# Mutating a helical minibinder against a DUF538 protein

A leucine on a loop of the target sits at the centre of this site, met by side chains from the first and third helices of a 67-residue minibinder. The target is a DUF538 domain-containing protein from Cyperoideae.

Target sequence: MAQLIESNRAGAEVFTGHNVCKQKTVDILAQNHLPRALLSVGDIEELGYNRSSGFLWIKSKKDSTHSFKKIGKTVSYAKEVTAFVHDKKMTNLSGVKVKELMIWIPLSGMAIEDPEGKKLSFSTAVGAGKTFAVDAFDE

Starting binder: QSKAEHEEYAPIILAYAAAQPEEGLSDLIANTERAYRQSRREGNFDLAEVHEDMLREMRAELRRLQQ

All structures and binding outcomes here are computational estimates, and none has been measured.

At the start, that leucine, target Leu101, lies against binder His6, Tyr9, Ile13, Leu47 and Met54, while binder His51 hydrogen-bonds to its backbone. Helix 2 covers target Met102 and Ile103. Helix 1 also reaches the target's Ile105 and Pro106 and its charged Lys73, Glu100 and Lys130. Each mutation is made on the best design so far, called the reference, and compared with it.

## Trial 1: Y9F

Y9F, in helix 1, is predicted to impair binding and is dropped. Phenylalanine keeps the ring's contacts with target Lys73, Glu100, Leu101 and Lys130, but has no hydroxyl to hydrogen-bond with Lys73. That missing bond is a plausible cause, though binder Leu47 also loses touch with target Leu101.

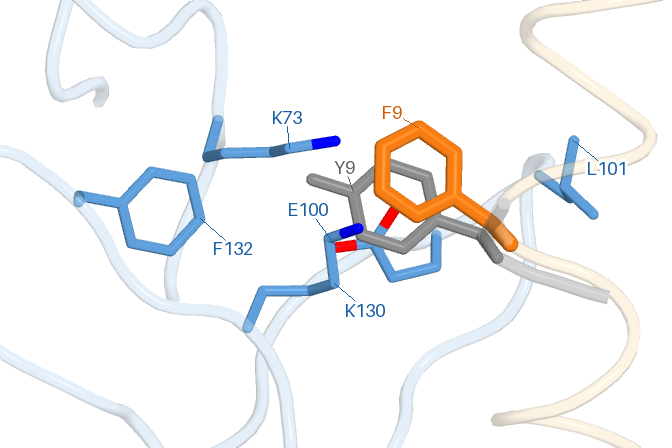
Y9F with target Lys73, Glu100, Leu101 and Lys130, showing the old side chain in gray, the new in orange and target residues in blue. Here and below, any dashes link polar atoms that lie close in one sampled model; the text follows the consensus of the predictions, so the two can differ.

## Trial 2: Q38F

Predicted binding weakens with Q38F in helix 2, so glutamine stays. Both side chains rest on target Met102, and the variant adds packing of binder Ile13 on target Ile103 and binder His51 on target Leu101. Aromatic rings often pair well with methionine, and these contacts do not explain the loss.

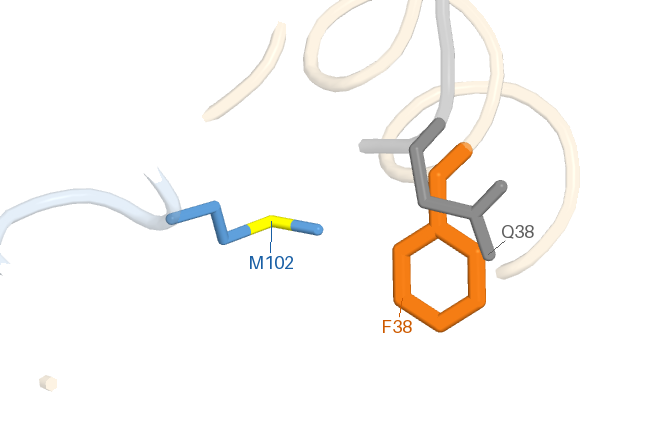
Q38F beside target Met102.

## Trial 3: A35Y

A35Y, also in helix 2, is predicted to impair binding severely and is rejected. Alanine sits directly against target Met102, whereas the tyrosine variant cannot be placed reliably on the target. A space that fits a methyl group probably has no room for a phenol ring.

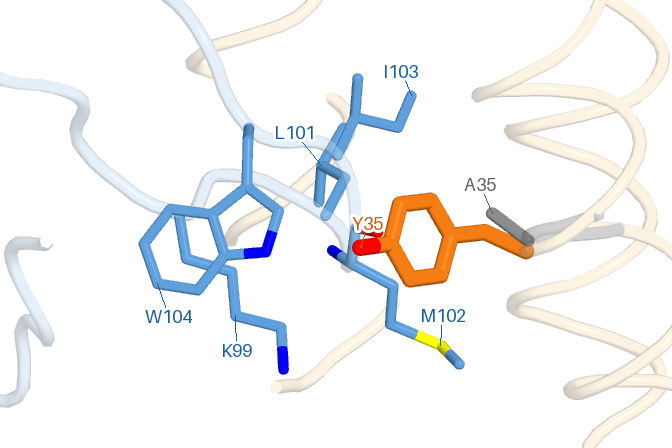
A35Y laid onto the earlier design's pose, with target Leu101, Met102, Ile103 and Trp104.

## Trial 4: A15E

A15E leaves predicted binding about level, and the reference stands. This helix 1 alanine only grazes target Val126, while the longer glutamate lies against it. Valine offers a carboxylate no polar partner, which may be why the added contact brings no benefit.

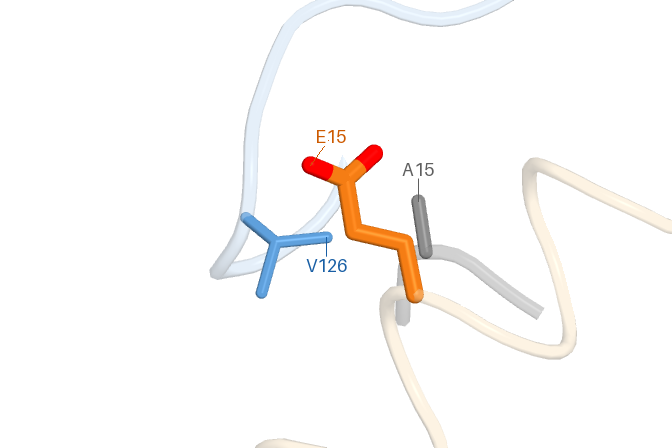
A15E next to target Val126.

## Trial 5: Y16R

A large loss of binding is predicted for Y16R in helix 1, and it is discarded. Tyrosine covers target Ile105 and Pro106; with arginine, no dependable bound arrangement emerges. That nonpolar stretch of strand likely suits a flat ring better than a flexible, charged chain.

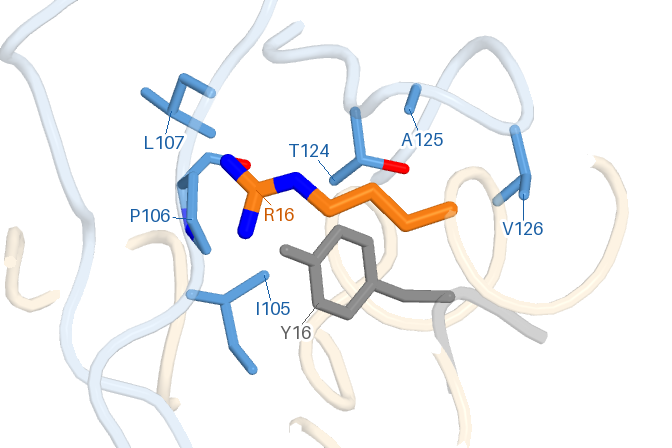
Y16R laid onto the earlier design's pose, with target Ile105, Pro106, Thr124 and Val126.

## Trial 6: H6Y

H6Y, early in helix 1, is predicted to improve binding and enters the reference. Both rings contact target Leu101, so no new partner accounts for the gain. The larger, less polar tyrosine may simply cover the leucine better.

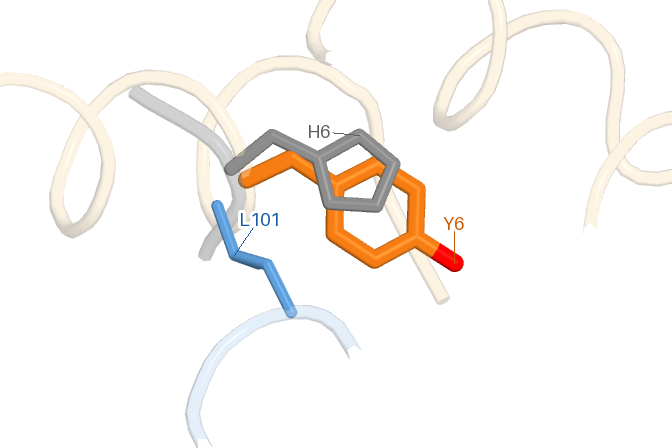
H6Y against target Leu101.

## Trial 7: N31D

Predicted binding improves with N31D in helix 2, which is carried forward alongside H6Y. Asparagine has no consistent contact with the target, and aspartate only brushes target Ile103. So faint a contact explains little, although the new charge might act at longer range or within the binder.

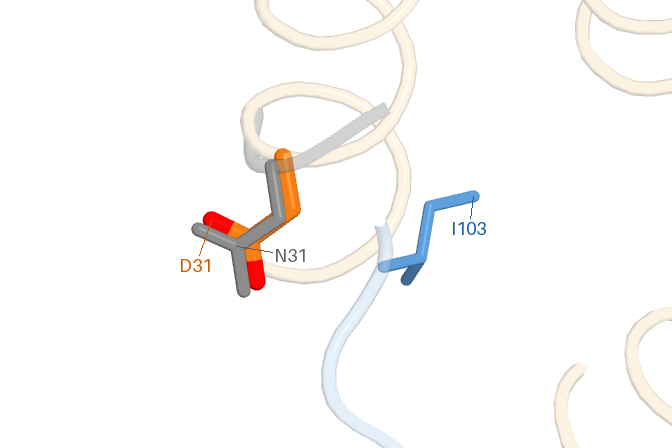
N31D near target Ile103.

## Trial 8: A35Y

Repeated on the reference carrying Tyr6 and Asp31, A35Y is again predicted to impair binding greatly, and alanine stays. Its fit against target Met102 once more gives way to a complex too uncertain to interpret. The same result in two backgrounds supports a size limit here.

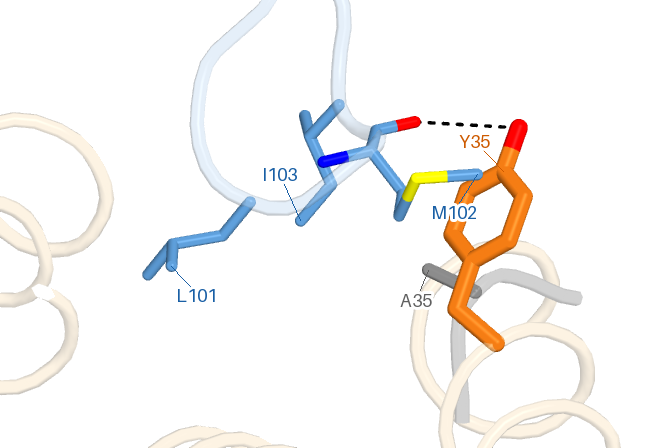
A35Y with target Leu101, Met102 and Ile103.

## Trial 9: Y6H

The reversion Y6H is predicted to impair binding, so Tyr6 is kept. Histidine still meets target Leu101, but binder Ser39 comes away from target Met102, and binder Met54 from target Leu101. Tyrosine may therefore help seat other parts of the binder around the loop in this reference.

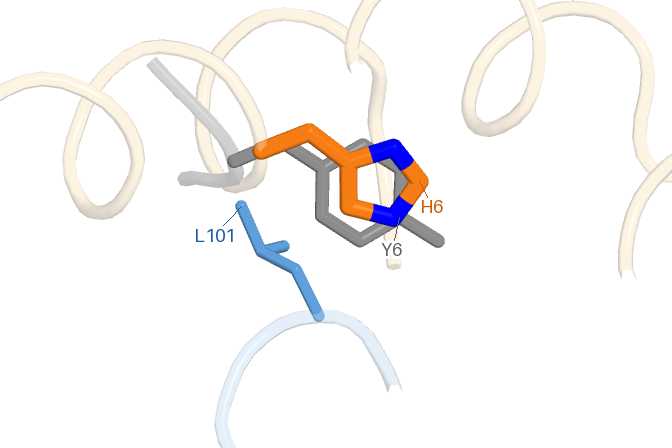
Y6H beside target Leu101.

## Trial 10: Y9F

This time Y9F makes little difference to predicted binding, and it is not adopted. In the current reference, binder Tyr9 touches target Lys73 without a hydrogen bond. Phenylalanine gives up that touch but retains target Glu100, Leu101 and Lys130. Read with trial 1, this suggests that the hydroxyl matters when it has a bond to make.

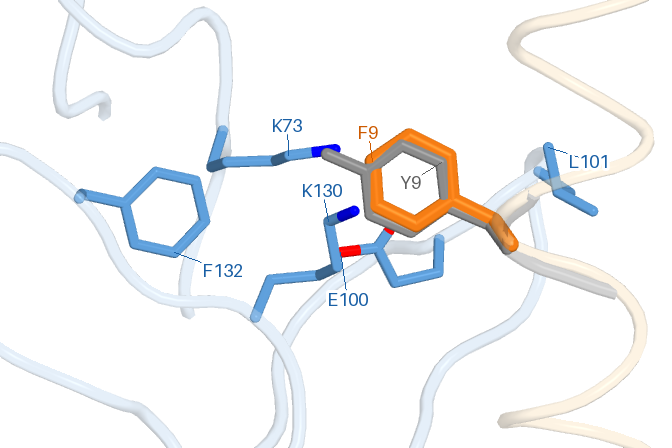
Y9F among target Lys73, Glu100, Leu101 and Lys130.

## Trial 11: P11A

P11A is predicted to improve binding and joins H6Y and N31D in the reference. Neither residue makes lasting contact with the target, so the interface offers no direct explanation. Proline lacks the backbone amide hydrogen used in helical bonding, and alanine may steady helix 1, which carries much of the binding surface.

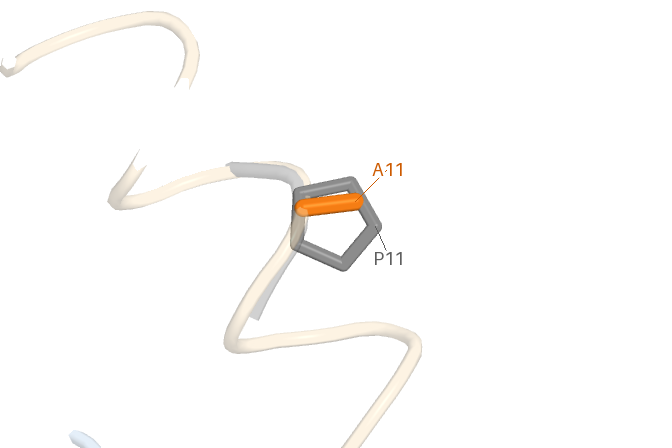
P11A, with no target residue close enough to be drawn.

## Trial 12: A15W

With A15W, predicted binding declines, and the reference keeps alanine. Tryptophan turns a glancing contact with target Val126 into a fuller one, as glutamate does in trial 4. Neither helps, so covering this valine seems worth little, and the bulky indole may be awkward to accommodate.

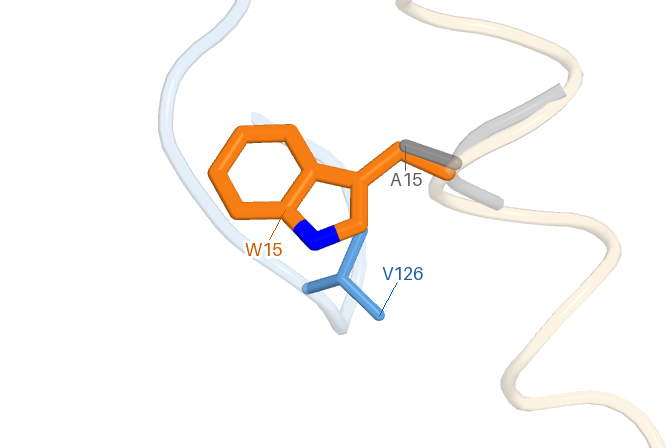
A15W next to target Val126.

## Trial 13: Y9R

Binding is predicted to be roughly unchanged by Y9R, and tyrosine remains. In this reference, binder Tyr9 again hydrogen-bonds to target Lys73. Arginine keeps contact with target Glu100 and Leu101 and forms a salt bridge to that glutamate, but puts a positive charge near target Lys73 and no longer lies against target Lys130. The bridge from binder Glu8 to target Lys130 also disappears. The new ion pair may offset these losses.

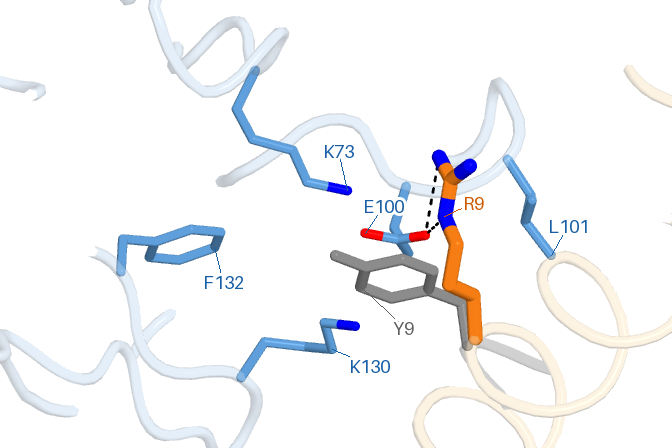
Y9R among target Lys73, Glu100, Leu101 and Lys130.

## Trial 14: E8R

The charge reversal E8R in helix 1 is predicted to impair binding sharply and is rejected. Glutamate forms a salt bridge with target Lys130, while arginine finds no stable partner on the target, although binder Tyr9 gains a hydrogen bond to that lysine. Trial 13 loses the same bridge without net harm, so the damage here may reflect charge repulsion and the lack of a replacement ion pair.

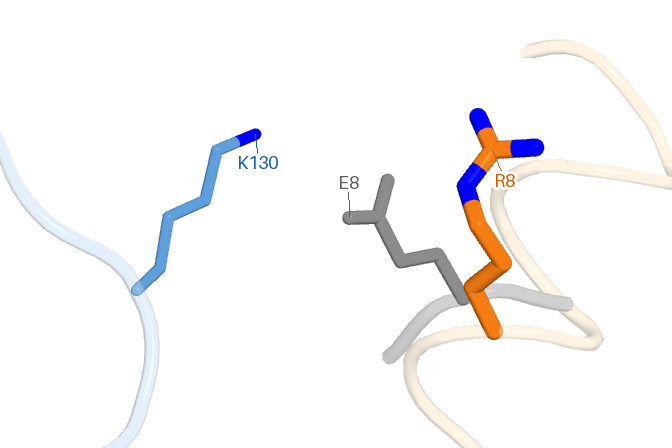
E8R near target Lys130.

## Trial 15: L47K

L47K, in helix 3, weakens predicted binding and is set aside. Leucine spans target Leu101 and Met102, whereas lysine reaches only the methionine. Binder His51 picks up packing against target Leu101, but a branched, uncharged side chain at position 47 appears to suit this hydrophobic loop better.

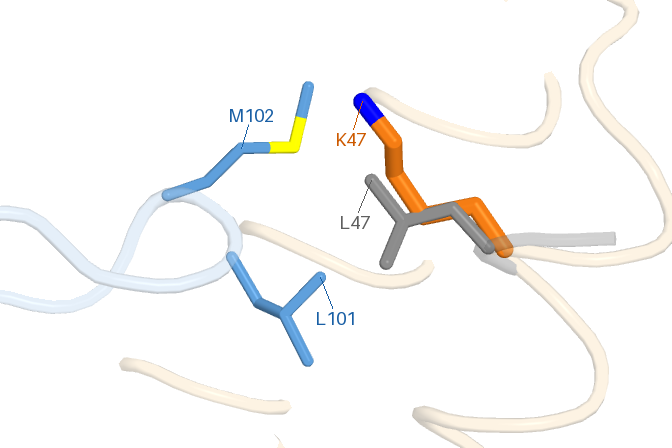
L47K with target Leu101 and Met102.

## Trial 16: I12T

Predicted binding falls steeply with I12T in helix 1, so isoleucine stays. It lies against target Lys130, a contact the smaller, more polar threonine does not hold. The salt bridge from binder Glu8 to target Lys130 and the hydrogen bond from binder Tyr9 to target Lys73 go too. Isoleucine may support the lysine's hydrocarbon stem and keep these polar pairs aligned.

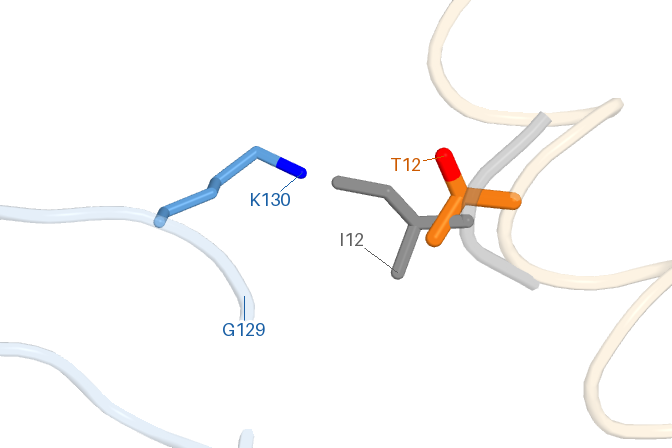
I12T with target Gly129 and Lys130.

## Trial 17: Y6H

On the reference that now includes Ala11, Y6H has no clear effect on predicted binding, and Tyr6 is retained. Either ring contacts target Leu101, and the losses elsewhere seen in trial 9 do not recur. Tyrosine's advantage may depend on the rest of the binder, or on variation between predictions.

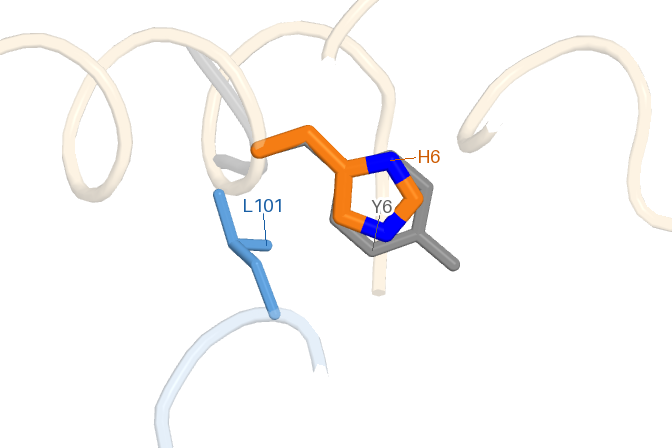
Y6H against target Leu101.

## The final design: H6Y, P11A and N31D

The best design carries H6Y, P11A and N31D. It is predicted to bind far better than the starting binder, and its interface is modelled with confidence.

Final binder: QSKAEYEEYAAIILAYAAAQPEEGLSDLIADTERAYRQSRREGNFDLAEVHEDMLREMRAELRRLQQ

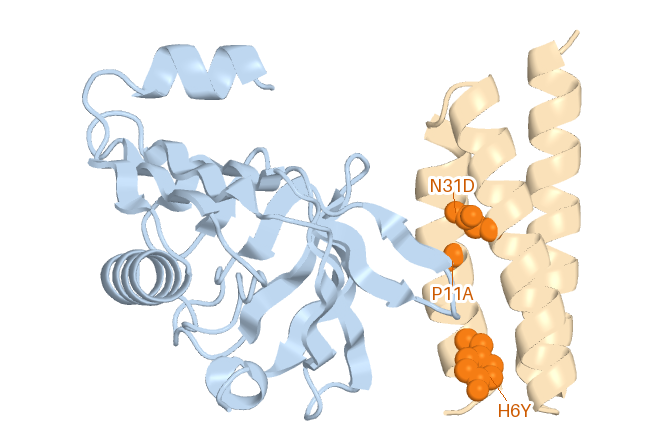
The whole final complex, with the target pale blue, the binder pale orange and the side chains changed by H6Y, P11A and N31D as orange spheres.

## What this target wants from a binder

The predictions favor a largely nonpolar cradle around target Leu101, Met102 and Ile103. Binder Tyr6, Tyr9, Ile13, Leu47 and Met54 surround the leucine, with His51 bonding to its backbone, while binder Thr32, Ala35, Gln38 and Ser39 line the other two. Binder position 35 appears to need a small side chain, position 38 prefers glutamine to phenylalanine, and position 47 prefers leucine to lysine. At position 6, tyrosine matches or beats histidine.

On the target's strands, the predictions favor the aromatic ring of binder Tyr16 over target Ile105 and Pro106, and both acidic binder Glu8 and hydrophobic Ile12 at target Lys130. Binder position 9 is more tolerant, though neither phenylalanine nor arginine improves on tyrosine. With little or no target contact, helix-friendly Ala11 and acidic Asp31 are also preferred in the binder, whereas extra reach from position 15 toward target Val126 earns nothing. The changes most strongly disfavored are a bulky ring at binder position 35, arginine at 8 or 16, and a small polar residue at 12.